# Reading the interface of a CheX minibinder

The surface we are looking at belongs to the chemotaxis protein CheX from Tranquillimonas rosea, and it is mostly helical, with a few loop residues alongside. Covering it is a minibinder of 91 residues. Every structure here is computed, and every verdict on binding comes from a prediction of the interface, not from a measurement.

The target, which may be a single domain of the protein, reads: MPDALLLSDRLDHAATAALHADLLARRGTALEVDGRKVTFLGTLAAQLLVSAKKTWAQDGLAFHITPSEDMAAQVDGLGLGEELLDGEAPR

The starting binder reads: MTKEERKELAKEILANIEFPDKYELDPVIAYKVIRGMLAQIRAANRGKSKSEARKIGVKVAKSPIKPSETYEEQKEELLNEIKKYIEELEN

Folding the sequences together gives this model.
């Protein structure tokens, strides 16, 4: 399996800088994003993940997110469900 | 929404206004998100319950953006409005 990027449980705006760096470090390889621990998803982090999904798609590489129930609900509450989680289901 | 919850949401809006270029976020998506969060704050200020305010915010976030409405055109007004809300929440 590709190396999974584990999202922290609280993705506030302070955590977004670390997430950005982690995504940049993994660009160019297929990526699995493990969001099963997420209880709070900040809006910048959500948008950053949408941007990453678009970037991986442009690179022709797999990008897959496993959201928690809380994360999926928060993504939908931001109006970003189609952009980020279309076709994904929480596990 | 409690005063602390409104304060936290207002700080999230300010971060979304100030940081989209830092992470190369899509400005159309950023505007949708900001609109929804602002609608949530406005509903709470009108006395809506936490549940009702969140529902109003989600509805606004998912609503179509008018062709004449862009983040670039709205950014200054949004910034001024959220700074004013933060000042009001100091109490």
């Amino acid at each position: 399996m590709p190396d999974a990027l584990l999202l922290s449980d609280r993705l506030d705006h302070a955590a977004t800088a670390a997430l950005h760096a982690d995504l940049l470090a993994r660009r160019g390889t297929a990526l699995e994003v493990d969001g099963r621990k997420v209880t709070f998803l900040g809006t910048l982090a959500a948008q950053l993940l949408v941007s990453a999904k678009k970037t991986w798609a442009q690179d022709g590489l797999a990008f897959h997110i496993t959201p928690s129930e809380d994360m999926a609900a928060q993504v939908d509450g931001l109006g970003l469900g189609e952009e980020l989680l279309d076709g994904e289901a929480p596990r | 929404m409690t005063k602390e919850e409104r304060k936290e949401l207002a700080k999230e809006i300010l971060a979304n206004i100030e940081f989209p270029d830092k992470y190369e976020l899509d400005p159309v998506i950023a505007y949708k998100v900001i609109r929804g969060m602002l609608a949530q704050i406005r509903a709470a200020n009108r006395g809506k319950s936490k549940s009702e305010a969140r529902k109003i915010g989600v509805k606004v976030a998912k609503s179509p953006i008018k062709p004449s409405e862009t983040y670039e055109e709205q950014k200054e007004e949004l910034l001024n409005e959220i700074k004013k809300y933060i000042e009001e929440l100091e109490n």

Substitutions are always in the binder, and each mutant is built on the best design so far and compared with it.

## Around the target's Leu44 and Gln47

We begin with Val33→Thr, which in silico looks like a wash for binding. Val33, in the binder's second helix, rests against the target's Thr43, Gln47 and Leu80. Threonine has much the same shape, with a hydroxyl in place of a methyl, and keeps only the contact with Gln47. We stay with the starting design.

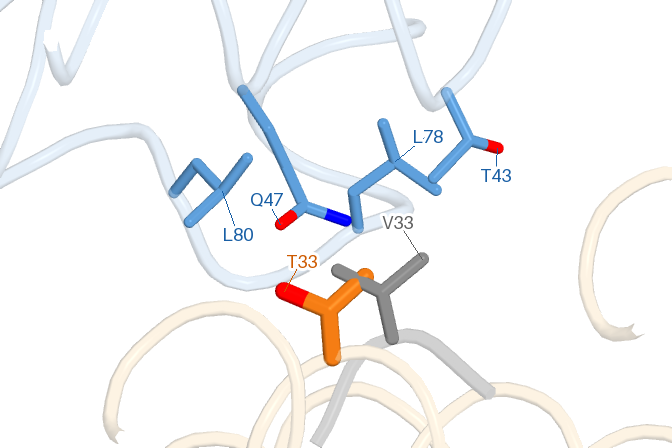
Val33→Thr beside the target's Thr43, Gln47, Leu78 and Leu80, with the old side chain in gray, the new one in orange and target residues in blue. Only one of the repeated predictions is pictured each time, with dashes for its possible hydrogen bonds; only those that persist from model to model count as bonds in the text.

For Ala15→Leu, the model's output is severely impaired binding. Ala15, in the first helix, just grazes the target's His13 and Leu44. With leucine there, the binder cannot be placed with confidence, perhaps because the gap is too narrow for a larger side chain. Alanine stays.

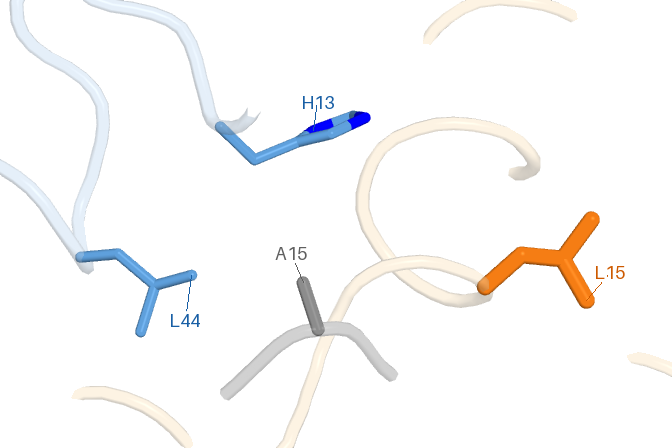
Ala15→Leu, laid onto the earlier design's pose, near the target's His13 and Leu44.

Our model estimates that Asn16→Val/Val33→Thr boosts binding. In the first helix, Asn16 hydrogen-bonds to the target's Thr43 and Gln47 and touches Leu44; valine gives up those bonds and nestles against the same residues. Thr33 now hydrogen-bonds to Gln47 and meets the target's Leu78. In the binder's loop, Tyr23 reaches the target's Leu44, and the Glu24 backbone bonds to its Ser51.

Since Val33→Thr alone made no difference, I would look to the valine or to the pairing, with threonine perhaps taking over as Gln47's polar partner. This mutant becomes the best design so far.

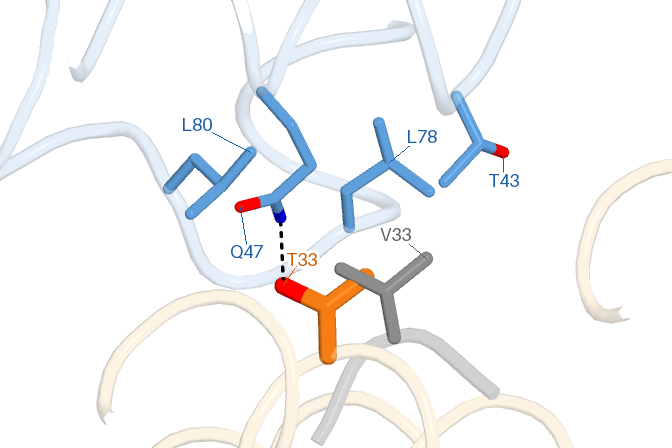
The Val33→Thr part of this mutant, with the target's Thr43, Gln47, Leu78 and Leu80.

## The helices facing the target's Thr43

The Glu12→Phe mutant is predicted to bind the target far worse. Glu12, in the first helix, hydrogen-bonds to the backbone of the target's Thr43. That residue sits at the start of a helix, where exposed backbone NH groups welcome a carboxylate. A phenyl ring cannot take that role, and no reliable complex emerges. We keep glutamate.

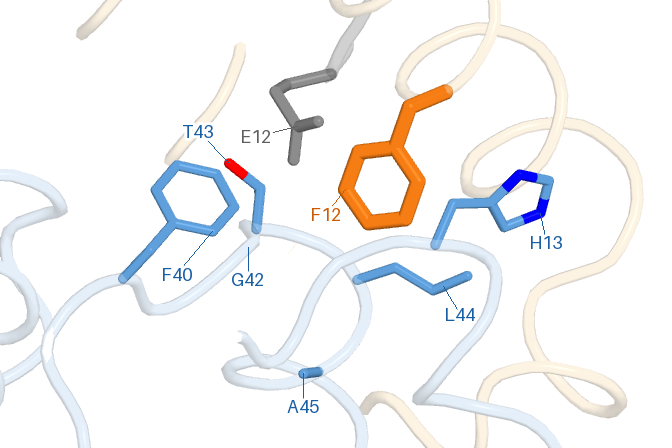
Glu12→Phe, laid onto the earlier design's pose, among the target's His13, Phe40, Gly42, Thr43, Leu44 and Ala45.

Relative to the best design so far, Glu12→Met/Ala30→Thr greatly weakens the predicted association. Methionine has roughly glutamate's length but no carboxylate for the target's Thr43. Threonine adds a branched side chain in the second helix, where the Ala30 backbone bonds to the target's Gln47. Either could explain why the pose becomes uncertain, and neither is kept.

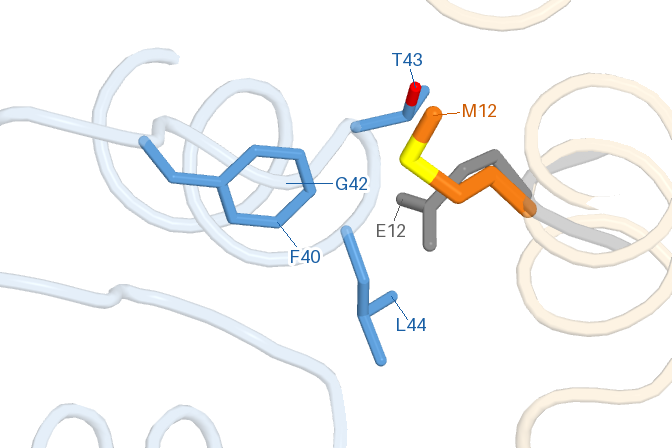
The Glu12→Met part of this mutant, with the target's Phe40, Gly42, Thr43 and Leu44.

As for Thr33→Leu/Ile34→Leu, the binder ends up with much poorer predicted binding. Leucine at 33 removes the hydroxyl that bonds to the target's Gln47 and adds bulk beside its Leu78. Ile34 has no consistent partner on the target, though changing it might disturb the binder's own packing. With no trustworthy pose, we cannot divide the blame, and we drop both.

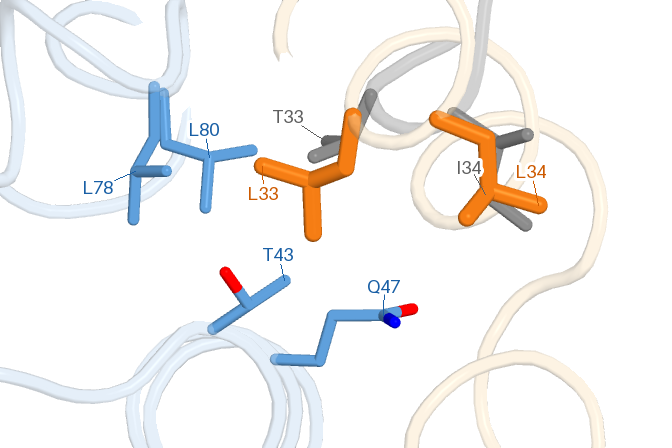
Thr33→Leu/Ile34→Leu near the target's Thr43, Gln47, Leu78 and Leu80.

Checked in silico, Glu12→Asp looks like a major downgrade in binding. Aspartate keeps the charge and is only one methylene shorter, yet the model no longer settles on a complex. The likely lesson is that bonding to the backbone of the target's Thr43 takes reach as well as charge. Glu12 stays.

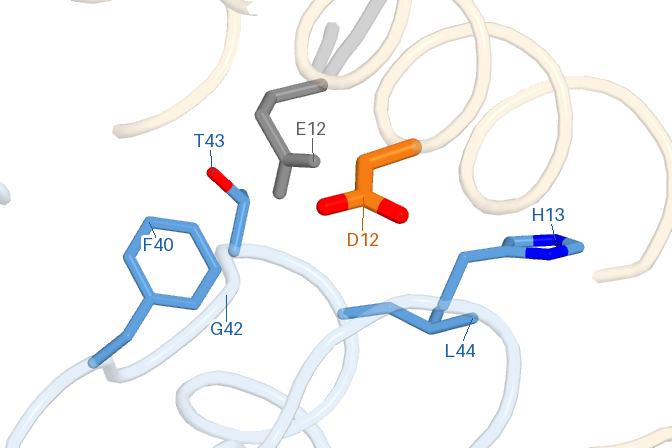
Glu12→Asp with the target's His13, Phe40, Gly42, Thr43 and Leu44.

The model's output for Met37→Asp is impaired binding. Met37, in the second helix, lies against the target's Thr43 and Leu78. Aspartate gains a hydrogen bond to Thr43 but lets go of Leu78. Elsewhere, the binder's Val16 loses the target's Gln47, while its Glu12 picks up the target's Asp12 and His13. Apparently the new bond cannot make up for putting a charge where a nonpolar side chain fitted, so methionine remains.

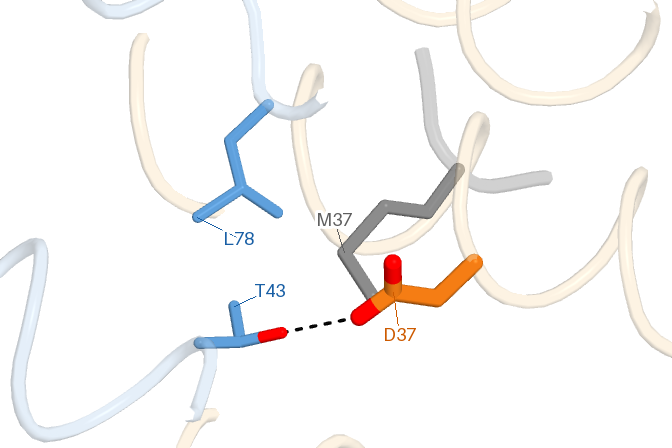
Met37→Asp beside the target's Thr43 and Leu78.

## The binder's loop and its flanking helices

By our model's estimate, Phe19→Ser boosts binding. Phe19, in the loop after the first helix, leans on the target's His13 and Leu44, whereas serine only brushes Leu44. Meanwhile the binder's Glu12 meets His13 and bonds to its backbone, and its Glu8 forms a salt bridge with the target's Arg10, although Val16 loses the target's Gln47. Removing the ring may let the first helix settle more comfortably. We carry Ser19 forward.

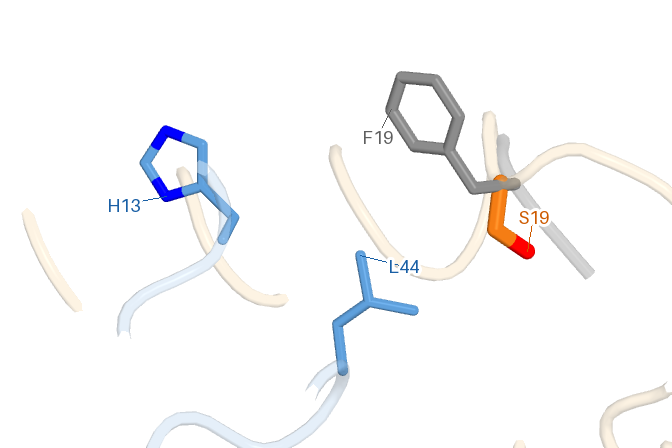
Phe19→Ser beside the target's His13 and Leu44.

The Glu8→Leu/Glu24→Asp mutant is expected to bind far worse. In the first helix, Leu8 trades the salt bridge with the target's Arg10 for contact with its Phe40. In the loop, Asp24 hardly reaches the target's Ser51, and the backbone hydrogen bond is gone. The binder's Lys22 and Tyr23 also loosen their hold on the target's His20 and Ala17, respectively, and Glu12 no longer rests against His13. With losses in both regions, we cannot single out a cause, and we keep both glutamates.

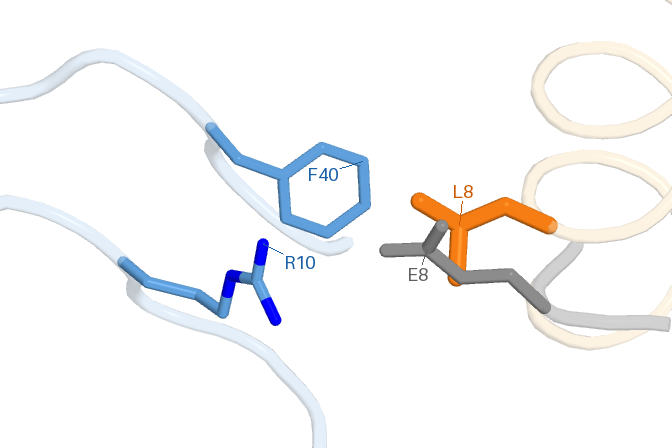
The Glu8→Leu part of this mutant, with the target's Arg10 and Phe40.

Against the best design so far, Glu24→Gln/Ala30→Pro sharply weakens the computed association. Glutamine removes the charge from the residue whose backbone bonds to the target's Ser51. Proline replaces an alanine that now only skims the target's Gln47, and it lacks the backbone NH a helix normally uses. That makes proline a plausible culprit, but the pose is uncertain and the substitutions come together. Neither is retained.

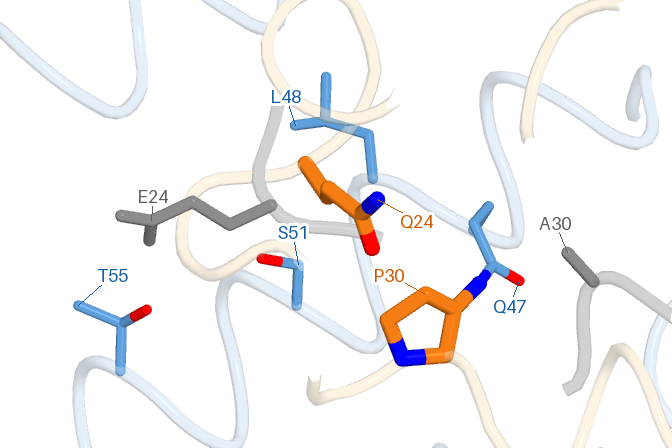
Glu24→Gln/Ala30→Pro with the target's Gln47, Leu48, Ser51 and Thr55.

With Asp26→Ser, the binder ends up binding much worse in the prediction. This loop aspartate has no persistent target contact in the best design so far, so the contacts do not explain why serine leaves the binder without a convincing pose. Asp26 does pair with the target's Lys54 in the starting design, so its charge may matter, or it may help shape the loop. We keep it.

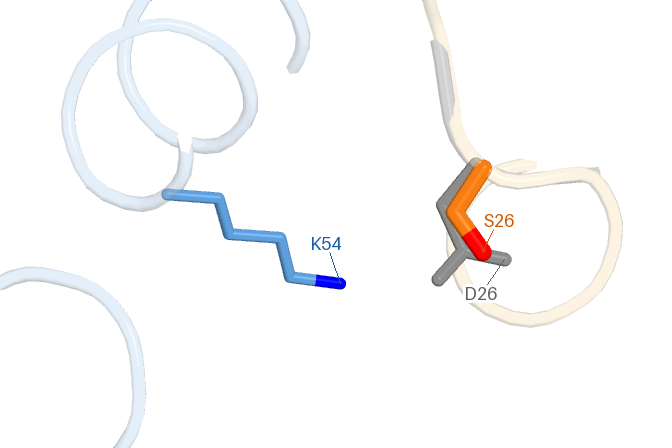
Asp26→Ser near the target's Lys54.

## Across the three helices and the loop

Checked in silico, Gln40→Met looks like an upgrade in binding. Neither side chain at this second-helix position holds a steady contact with the target. Elsewhere, the binder's Val16, Ser19 and Asp26 settle against the target's Gln47, Leu44 and Lys54, respectively, while Glu8 loses its salt bridge to the target's Arg10 and Glu12 its hydrogen bonds to His13. The effect seems indirect, perhaps through the binder's own packing. This is now the best design so far.

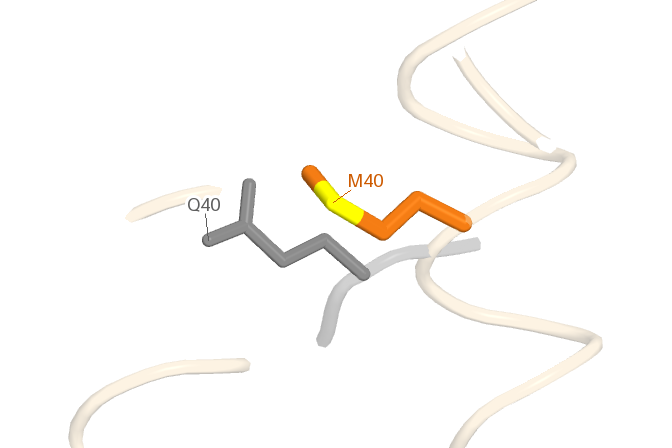
Gln40→Met, with no target residue close enough to be drawn.

For Val16→His/Lys22→Leu, the model returns badly impaired binding. Histidine puts a larger, polar ring where valine fits against the target's Thr43, Leu44 and Gln47. Leucine replaces a loop lysine that lies along the target's His20 and bonds to it through its own backbone. Crowding at 16 is a reasonable guess, but no dependable pose emerges and neither change is tested alone. We discard both.

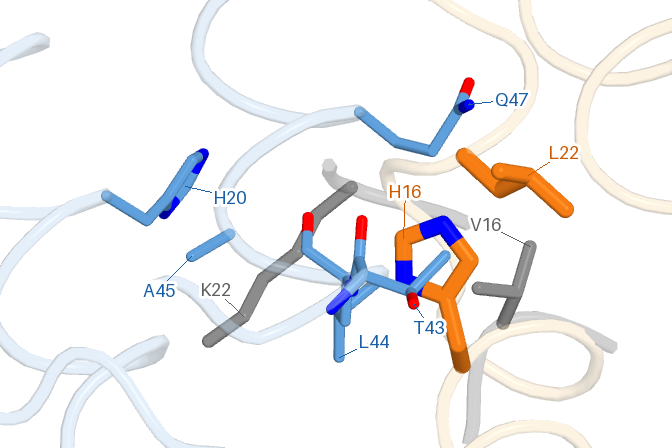
Val16→His/Lys22→Leu, laid onto the earlier design's pose, with the target's His20, Thr43, Leu44, Ala45 and Gln47.

Our model estimates that Val58→Thr diminishes binding. Val58, in the third helix, sits against the target's Gly77. Threonine keeps that contact and adds a hydrogen bond to the glycine's backbone, and the binder's Lys62 and Thr33 gain the target's Asp76 and Leu78. But Ser19, Asp26 and Ile29 of the binder lose their packing against the target's Leu44, Lys54 and Val50. The local gain may come at the cost of the wider fit. Valine stays.

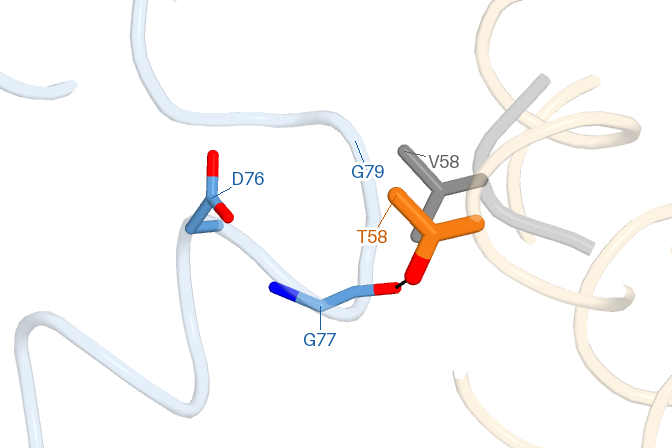
Val58→Thr with the target's Asp76, Gly77 and Gly79.

The Glu24→Asp/Ile34→Val mutant is modelled as binding far worse. Each side chain loses a carbon, yet Asp24 keeps the backbone bond to the target's Ser51, and Val34, like isoleucine, has no regular target partner. The contacts offer no explanation. Every mutant altering either position is predicted to fare badly, but always with a second substitution present. We keep the original residues.

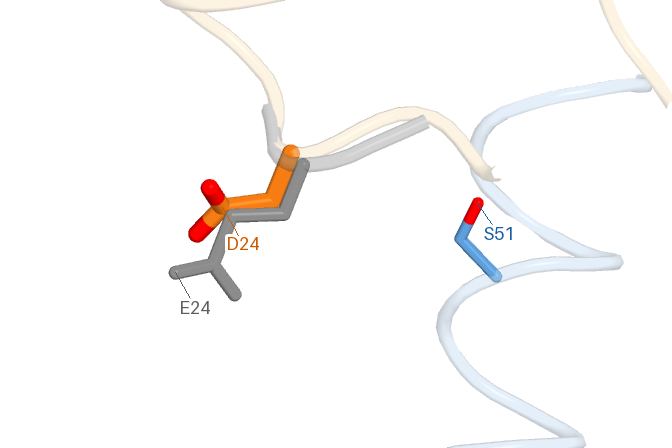
The Glu24→Asp part of this mutant, beside the target's Ser51.

Compared with the best design so far, Glu12→Gly greatly weakens the predicted association. Glycine loses the backbone hydrogen bond to the target's Thr43 and scarcely touches that residue, while the binder's Ser19 and Lys62 slip from the target's Leu44 and Gly79. Glycine may also loosen the helix, but the common thread with phenylalanine, methionine and aspartate is the absence of a carboxylate at glutamate's reach. Glu12 remains.

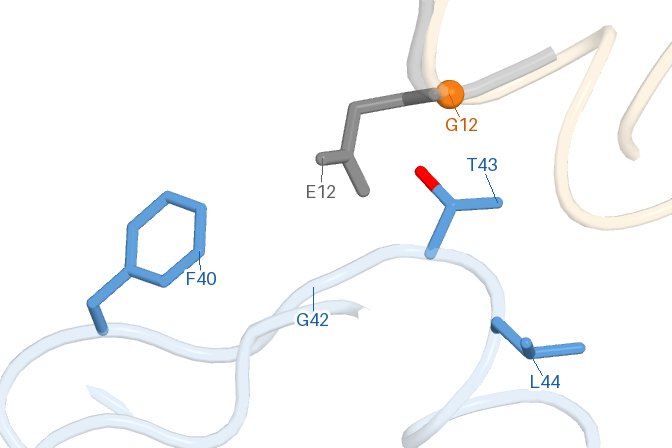
Glu12→Gly with the target's Phe40, Gly42, Thr43 and Leu44.

As for Val16→Ala, the binder ends up with far weaker predicted binding. Alanine still touches the target's Thr43 and Leu44 but falls short of Gln47. The binder's Glu12 loses its bond to Thr43 and comes near the like charge of the target's Asp12, while Ala30 and Asp26 lose their hold on the target's Gln47 and Lys54. New contacts from the binder's Glu8 to the target's Arg10 and Phe40 do not compensate. Valine's bulk seems to keep the helix properly seated, so it stays.

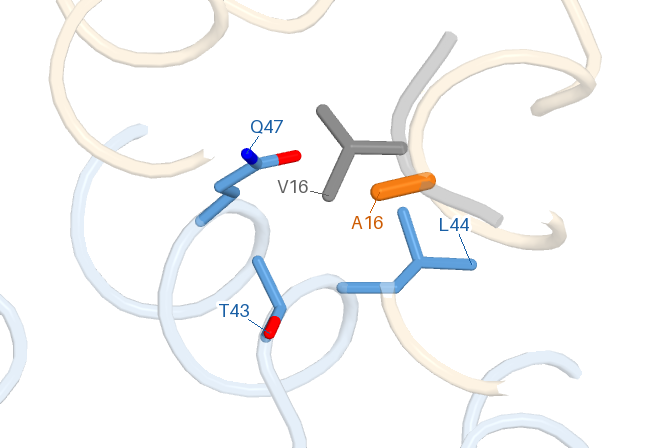
Val16→Ala with the target's Thr43, Leu44 and Gln47.

## The whole interface

The best design overall carries Asn16→Val/Phe19→Ser/Val33→Thr/Gln40→Met. It is predicted to bind far better than the starting design, and its interface is modelled with confidence.

Its sequence reads: MTKEERKELAKEILAVIESPDKYELDPVIAYKTIRGMLAMIRAANRGKSKSEARKIGVKVAKSPIKPSETYEEQKEELLNEIKKYIEELEN

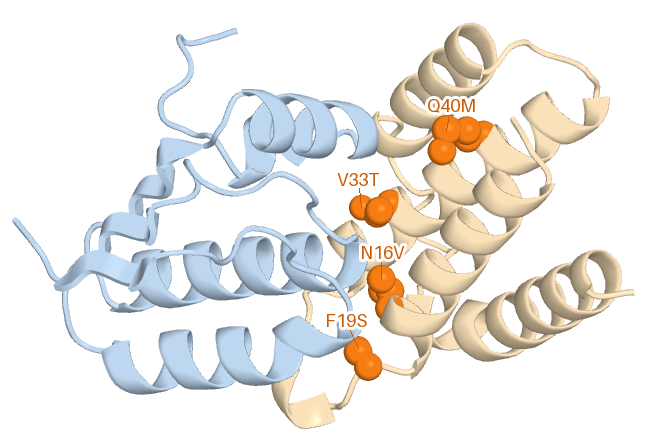
The final complex, with the target in pale blue, the binder in pale orange and the side chains that differ from the start as orange spheres.

So what does this target want? The predictions favor a close fit around its Thr43, Leu44 and Gln47. On the binder, that means glutamate at 12 to reach the Thr43 backbone, a compact branched side chain like valine at 16, and small residues at 15 and 19. Threonine at 33, alongside Val16, gives Gln47 a hydrogen-bond partner. Nonpolar Met37 and Val58 suit the target's Leu78 and Gly77, and methionine at 40 appears to help indirectly.

In the modelled loop, Tyr23 spreads over the target's Thr16, His20, Leu44 and Leu48, though it is never varied. The predictions favor keeping Asp26, which ends up paired with the target's Lys54, and, more tentatively, Glu24, whose backbone bonds to its Ser51. They argue against replacing Glu12, enlarging Ala15, shrinking Val16, or trading nonpolar side chains at 37 and 58 for polar ones, even when that buys a hydrogen bond.